The surface that this binder covered was a patch of helices and adjoining loops on a PIN domain-containing protein from Cyanobacteriota. The binder was a 126-residue nanobody, with variable loops CDR1, CDR2 and CDR3. Nothing was measured at the bench: all structures and outcomes here were computed.

Target sequence: MSYLLDTNHCSYIINGNPQVTDTLKSSSSVTIGISIITYAELLYMTEKSALKSQNLGAVQVFLSDVDLYFIDEETAIIYSRLKSSVFNYFAPQEKSKRRNFSIENLGFSDHDLWIAATAIQHNLTLVSADSDFRRIHQVQPFPLESWV

Starting nanobody: EVQLVESGGGLVQPGGSLRLSCAASGFGFRYAPYSWVRQAPGKGLEWIGRIDSQGNTEYNPSLKSLVTISRDNSKNTLYLQMNSLRAEDTATYYCARDRKFGDDYSSGDIDYFAYWGQGTTVTVSS

This is the structural model for those sequences.
């Protein structure tokens, strides 16, 4: 099975959270990966940290255990279609209200759409407890689960 | 839950050497930094040193010449090598996960160590 982890699940693994790590141990053939967006979020956490060297070291060791997925032309196509579908599903029908409506009004960032597009592109199961991914899933089904 | 178990303590003569082990159970040993801490009878906790996930070490300056910390990620085990032991090195020795990933507080504050072992006692006596 091939999974794409969100930032929180990466942190759970690095910190040895038993609920997440027991899920990994119960599967004998698990491949885990992260998007370049999630990698950037992990790096940002280290840049903010008073313990930069220790936290960067943890991220580097963790990265050696996972696959890293980059954004390319196919990702951009999937992202653009997904963003349009999310907009159309949630946007008001009244033209004046639609003119000022944005994805940010739904309470999630473009990061979520890029991560979802990465999962769709590579046929990966996205692992997240974040309600934003459940809302994207309503619009465009893709494999989604939570380990917490 | 991560569990840490120290071993290798016991009676040693002055001038002797001893290697303590800390076995970690659970997932993610290789990602975490770990510290050794000791407590002499009737005294407070004294930080000995740490080793990060990349193998880099940092030591309490007063103990640096006496100790070496190492780790074996394939065995999920942390080690403390102690040499030239003296009576004042008599203590209970603990291993601890130094800090959780993402913590922003200053390093070396024992109050923020995430997980502790039960300790192993070293007695240095003739």
């Amino acid at each position: 099975m091939s999974y794409l982890l969100d930032t929180n699940h990466c942190s759970y693994i690095i910190n040895g959270n038993p609920q997440v790590t027991d899920t990994l141990k119960s599967s004998s053939s698990v491949t885990i990966g992260i998007s370049i967006i999630t990698y950037a979020e992990l790096l940002y956490m280290t840049e903010k940290s008073a313990l930069k060297s220790q936290n960067l070291g943890a991220v580097q060791v963790f990265l050696s255990d996972v696959d890293l997925y980059f954004i390319d032309e196919e990702t951009a196509i999937i992202y653009s279609r997904l963003k349009s579908s999310v907009f159309n599903y949630f946007a008001p029908q009244e033209k004046s209200k639609r003119r000022n409506f944005s994805i940010e009004n739904l309470g999630f960032s473009d990061h979520d759409l890029w991560i979802a597009a990465t999962a769709i592109q590579h046929n990966l199961t996205l692992v997240s407890a974040d309600s934003d991914f459940r809302r994207i899933h309503q619009v465009q089904p893709f494999p989604l689960e939570s380990w917490v | 839950e991560v569990q840490l178990v120290e071993s290798g303590g016991g009676l040693v003569q002055p001038g002797g050497s001893l290697r303590l082990s800390c076995a970690a159970s659970g997932f993610g040993f290789r990602y975490a930094p770990y510290s050794w801490v000791r407590q002499a009878p009737g005294k407070g906790l004294e930080w000995i040193g740490r080793i990060d996930s990349q193998g880099n070490t940092e030591y309490n300056p007063s103990l640096k010449s006496l100790v070496t910390i190492s780790r074996d990620n394939s065995k999920n085990t942390l080690y403390l090598q102690m040499n030239s032991l003296r009576a004042e090195d008599t203590a209970t020795y603990y291993c601890a996960r130094d800090r959780k990933f993402g913590d922003d507080y200053s390093s070396g504050d024992i109050d923020y160590f995430a997980y502790w072992g039960q300790g192993t006692t070293v007695t240095v006596s003739s």

Numbering ran sequentially along each chain rather than by an antibody scheme. Every substitution was made in the nanobody, and each variant was built from and compared with the parent, the best design up to that point.

Predicted affinity went down with Tyr31Met, in CDR1. A flexible thioether replaced an aromatic ring, but neither the starting nanobody nor this variant could be placed reliably on the target, so no contact explained the decline.

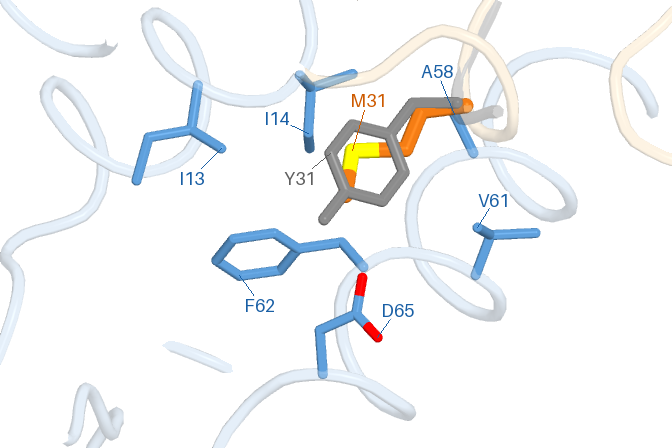
Tyr31Met, with the old side chain gray, the new one orange, and target Ile13, Ile14, Ala58, Val61, Phe62 and Asp65 blue. Dashes in these pictures mark polar contacts in a single prediction; only those that persist from model to model count as bonds in the text.

According to the structural model, Gly102Ala with Asp104Gln decreased binding. The pair restricted the CDR3 backbone and removed a negative charge. The binding position stayed uncertain, and the starting design remained the parent.

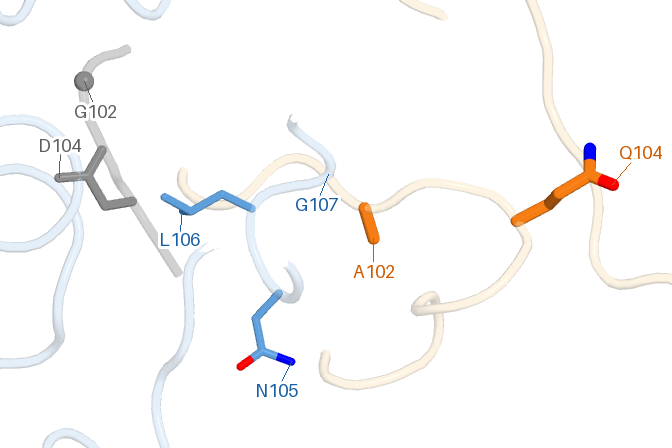
Gly102Ala and Asp104Gln with target Asn105, Leu106 and Gly107, the parent overlaid on the variant's pose.

Given Phe101Thr, the variant was expected to fall short of the parent. A large hydrophobic ring in CDR3 became a small polar side chain, with no dependable pose to show why that mattered.

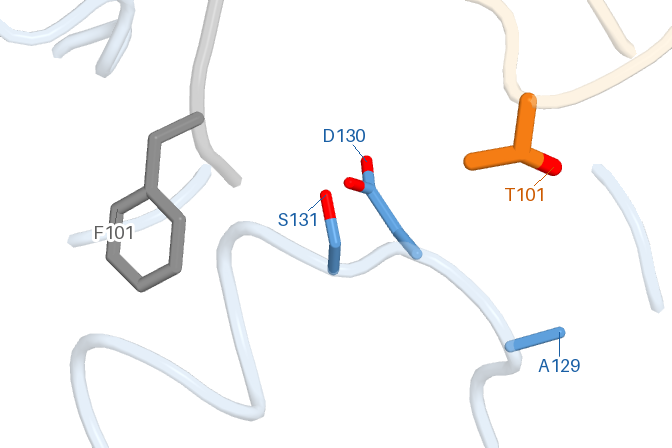
Phe101Thr with target Ala129, Asp130 and Ser131, the parent overlaid on the variant's pose.

Predicted affinity dropped for Gly28Trp with Arg30Tyr. Adding two aromatic rings to CDR1, at the cost of a flexible glycine and a positive charge, did not settle the nanobody on the target.

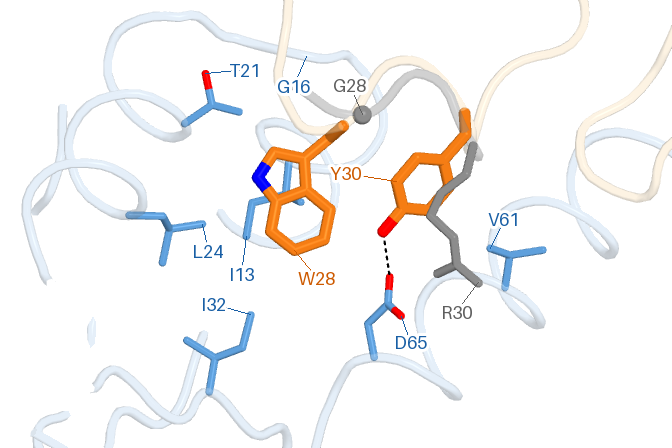
Gly28Trp and Arg30Tyr with target residues including Ile13, Thr21, Leu24, Val61 and Asp65.

In the model, Phe101Met weakened binding. Unlike threonine, methionine kept this CDR3 position hydrophobic, so the two losses hinted that the ring itself mattered, although the pose was again unresolved.

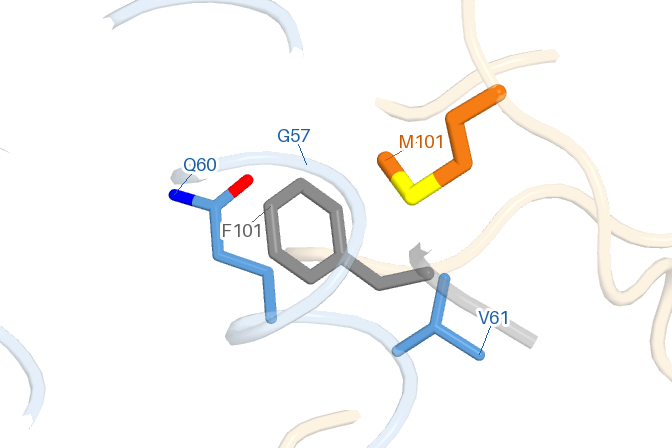
Phe101Met with target Gly57, Gln60 and Val61, the parent overlaid on the variant's pose.

With Phe27Lys and Arg30Ala in CDR1, and Arg97Thr and Asp104Phe in CDR3, the variant was expected to bind less well than the parent. Each substitution altered charge, and without trustworthy contacts none could be singled out. The parent was still the starting design.

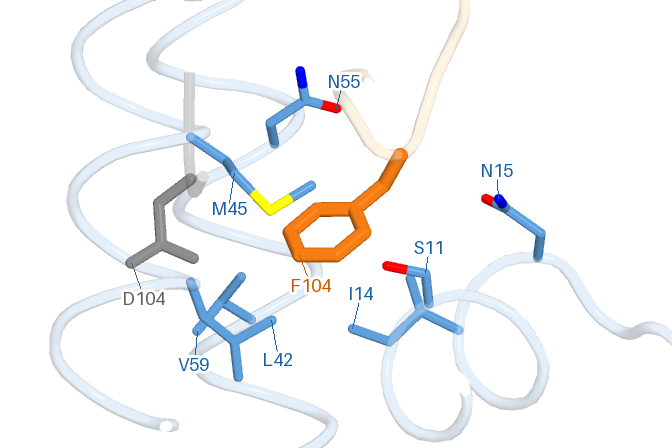
Asp104Phe with target residues including Ile14, Leu42, Met45 and Val59, the parent overlaid on the variant's pose.

Predicted affinity went up with Lys100Leu, which became the new parent. The nanobody now took a credible pose, with Leu100 of CDR3 resting against target Asn15. Because this substitution came alone, the gain belonged to it. Leucine was probably easier to bury than lysine, whose charge needs water or a polar partner.

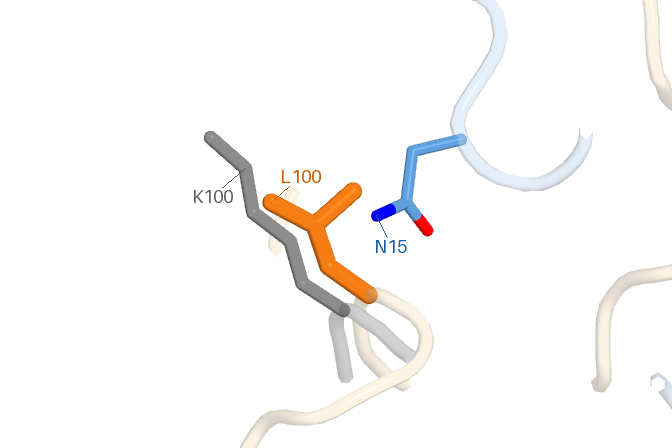
Lys100Leu with target Asn15.

According to the model, Arg30Ser with Leu100Asp greatly decreased binding. In the parent, Arg30 of CDR1 lay against target Val61 and formed a salt bridge with target Asp65, while Leu100 met target Asn15. The variant had no reliable pose and was discarded. Serine could not supply the salt bridge, and aspartate returned a charge to position 100, so either could have been responsible.

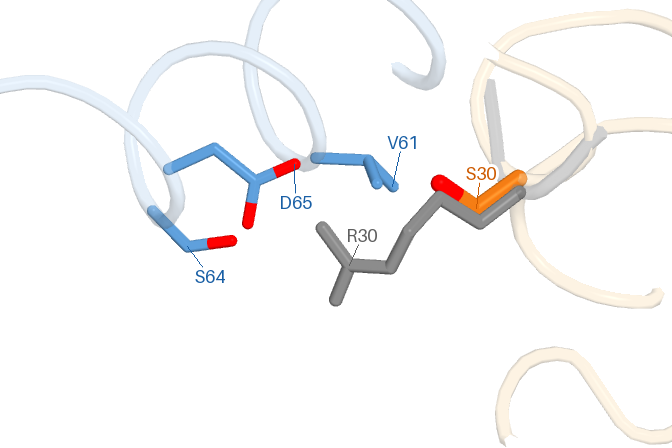
Arg30Ser with target Val61, Ser64 and Asp65.

Given Arg30Thr, Arg99Asp, Tyr105Val and Ser107His, the variant was expected to fall far short of the parent. Its placement became uncertain, and the arginine that paired with target Asp65 was again missing. In the parent's CDR3, Arg99 had leaned on target Leu51 and hydrogen-bonded to target Gln54, whereas Tyr105 and Ser107 had only grazed that area. The two lost arginines were therefore the likelier causes.

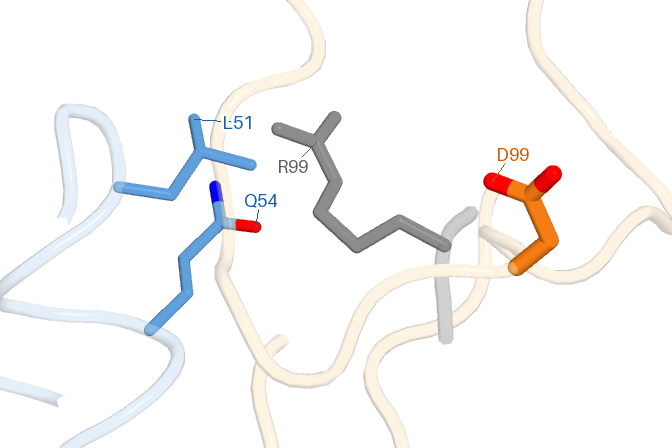
Arg99Asp with target Leu51 and Gln54, the variant overlaid on the parent's pose.

Predicted affinity rose for Pro33Ile with Asp103Glu, and both were carried forward. In CDR1, Pro33 had scarcely reached target Gln54, whereas Ile33 packed against it. In CDR3, Asp103 had brushed target Ser49, Leu51 and Asn55, while Glu103 held no consistent contact. Elsewhere, binder Asp52 gained packing with target Gln54, and binder Phe101 with target Thr46. A closer fit around target Gln54 plausibly helped, though the substitutions were not tested separately.

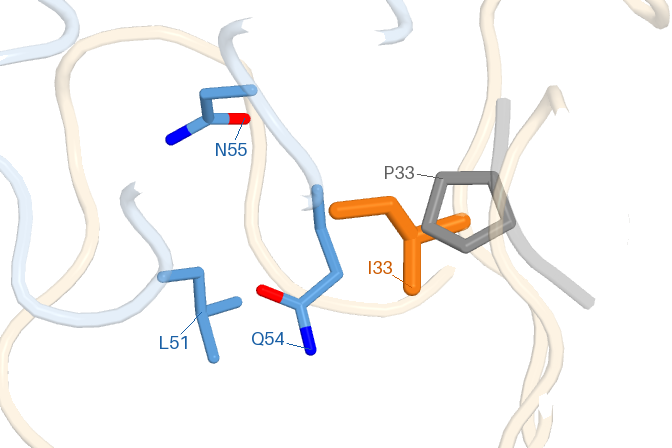
Pro33Ile with target Leu51, Gln54 and Asn55.

The model indicated that Arg99Gln with Gly102Leu increased binding, and this variant became the parent. Position 99 gave up packing on target Leu51 for a glancing contact with target Asn15. Gly102 had only skimmed target Met45, but Leu102 formed a backbone-to-backbone hydrogen bond with target Ala50.

The neighboring contacts shifted too. Binder Arg97 lost its hydrogen bond and packing with target Asn15. Binder Leu100 moved its packing from that residue to target Asn55, and the backbones of binder Leu100 and Phe101 gained hydrogen bonds to target Asn15 and Asn55, respectively. The benefit seemed to come from reseating CDR3 so that its main-chain polar groups found partners.

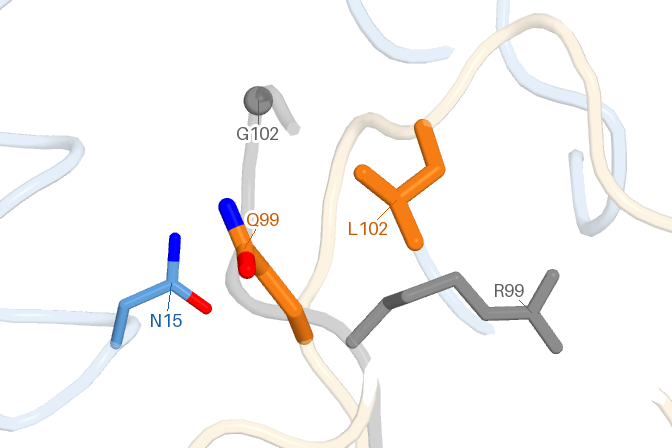
Arg99Gln and Gly102Leu with target Asn15, the parent overlaid on the variant's pose.

With Ile33Leu and Leu102Gln, the variant was expected to bind far more weakly than the parent. Leu33 sat against target Ala58 instead of target Gln54, and Gln102 lost the backbone bond to target Ala50, merely brushing target Leu51. Binder Tyr31 gained packing with target Ile13, and binder Arg50 engaged target Gln54. However, Tyr31 lost its hydrogen bond to target Asp65, and binder Phe101 came away from target Ser11 and Ile14. Moving a side-chain branch in one loop and adding polarity in another apparently disturbed the fit of both. Neither was kept.

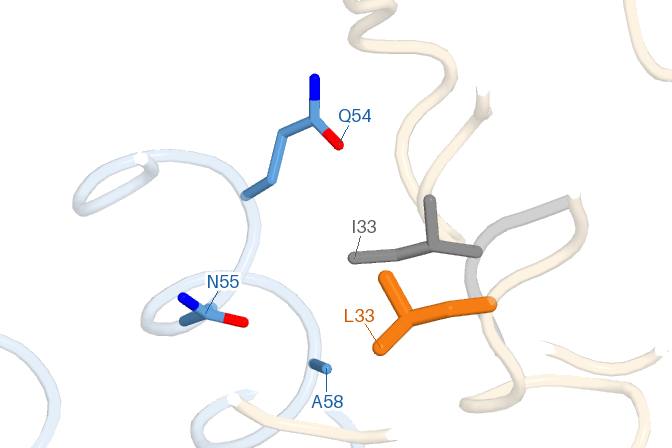
Ile33Leu with target Gln54, Asn55 and Ala58.

Predicted affinity fell sharply for Asp52Asn with Gln99Asn. In CDR2, Asn52 packed against target Gln54 just as aspartate had, and Asn99 turned a faint contact with target Asn15 into a hydrogen bond. These contacts did not explain the loss. The missing charge at position 52 or the shorter reach at 99 may have mattered, and the parent was retained.

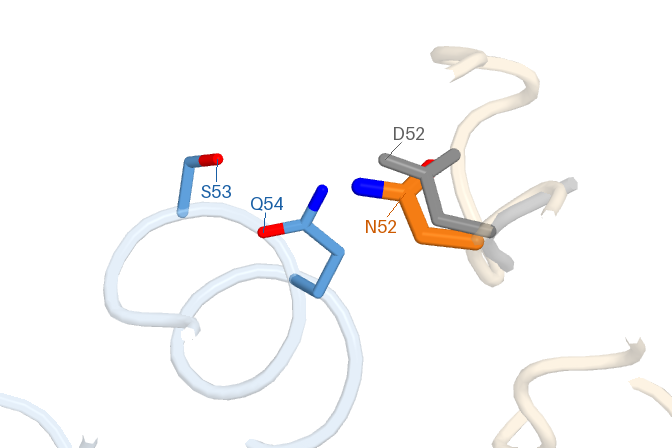
Asp52Asn with target Ser53 and Gln54.

According to the model, Arg30His, Tyr31Phe, Ser53Ala and Asp98Glu together increased binding, and all were kept. His30 gave up arginine's salt bridge to target Asp65 and hydrogen bond to target Ser64, but stayed against target Val61 while packing on and hydrogen-bonding to Asp65. Phe31, lacking tyrosine's hydroxyl, released target Asp65, retained target Ile14, Val61 and Phe62, and added target Ile13 and Ala58.

In CDR2, Ala53 settled against target Val61, which serine had hardly touched. Glu98 in CDR3 made only marginal contacts with target Asn15 and Leu51. Removing hydroxyls beside a hydrophobic patch was a plausible advantage, but no single substitution could take the credit.

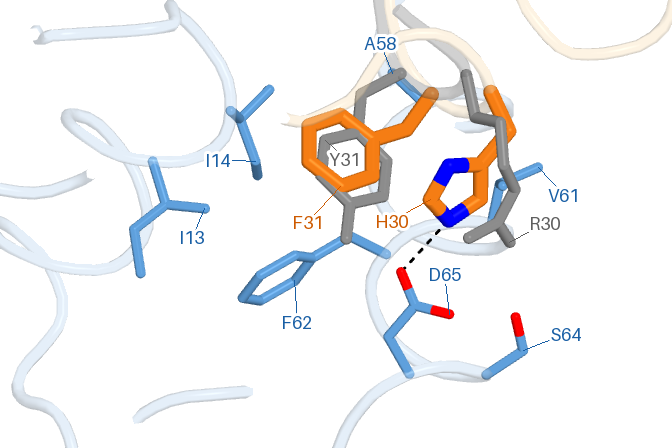
Tyr31Phe and Arg30His with target Ile13, Ile14, Ala58, Val61, Phe62, Ser64 and Asp65.

Given Tyr112Gly, the variant was expected to roughly equal the parent in binding. Neither residue at this CDR3 position made lasting contact with the target, which probably explained why losing a whole ring mattered so little. Binder Phe101 gained packing with target Thr46 without a clear benefit, and the parent stayed.

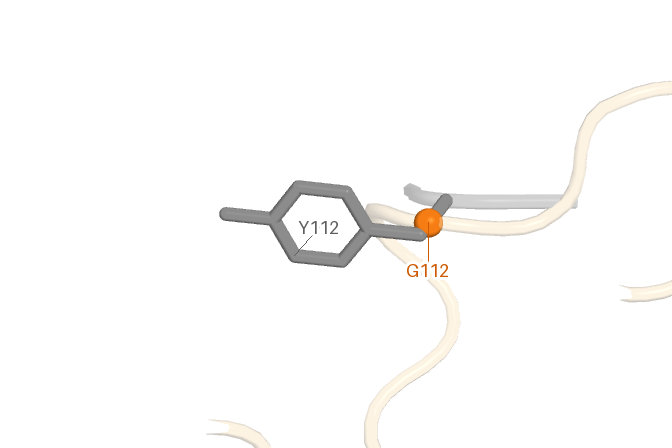
Tyr112Gly, with no target residue close enough to be drawn.

The best design overall carried Arg30His, Tyr31Phe, Pro33Ile, Ser53Ala, Asp98Glu, Arg99Gln, Lys100Leu, Gly102Leu and Asp103Glu. It was predicted to bind far better than the starting nanobody, with a confidently modelled interface.

Final nanobody: EVQLVESGGGLVQPGGSLRLSCAASGFGFHFAIYSWVRQAPGKGLEWIGRIDAQGNTEYNPSLKSLVTISRDNSKNTLYLQMNSLRAEDTATYYCAREQLFLEDYSSGDIDYFAYWGQGTTVTVSS

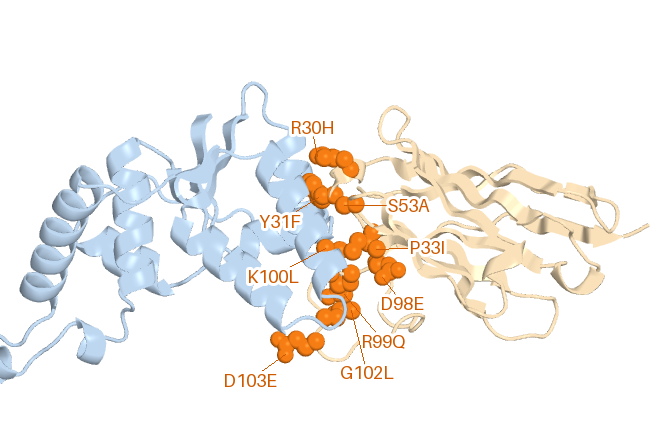
The whole final complex, with the target pale blue, the nanobody pale orange, and side chains that differed from the start as orange spheres.

The predictions favored aromatic and aliphatic side chains over the target's helices. Binder Phe31 covered the hydrophobic patch around target Ile14, Val61 and Phe62, with binder Phe27 against target Ile13, Thr21 and Leu24, and the small binder Ala53 against target Val61. In CDR3, Phe101 met target Ser11, Ile14, Met45 and Val59, while Leu100, the only substitution that helped on its own, met target Ile14 and Asn55.

Around this core, the favored design supplied backbone hydrogen bonds from binder positions 100 to 102, a hydrogen-bonding partner for target Asp65 at position 30, and binder Ile33 and Asp52 against target Gln54. Binder Glu103 ultimately formed a salt bridge with target Lys48.

The predictions argued against a charge at binder position 100 and against replacing the ring at 101. Less certainly, because the changes came in combinations, they disfavored small residues at 30, aspartate or asparagine at 99, glutamine at 102, and even the conservative-looking Ile33Leu and Asp52Asn.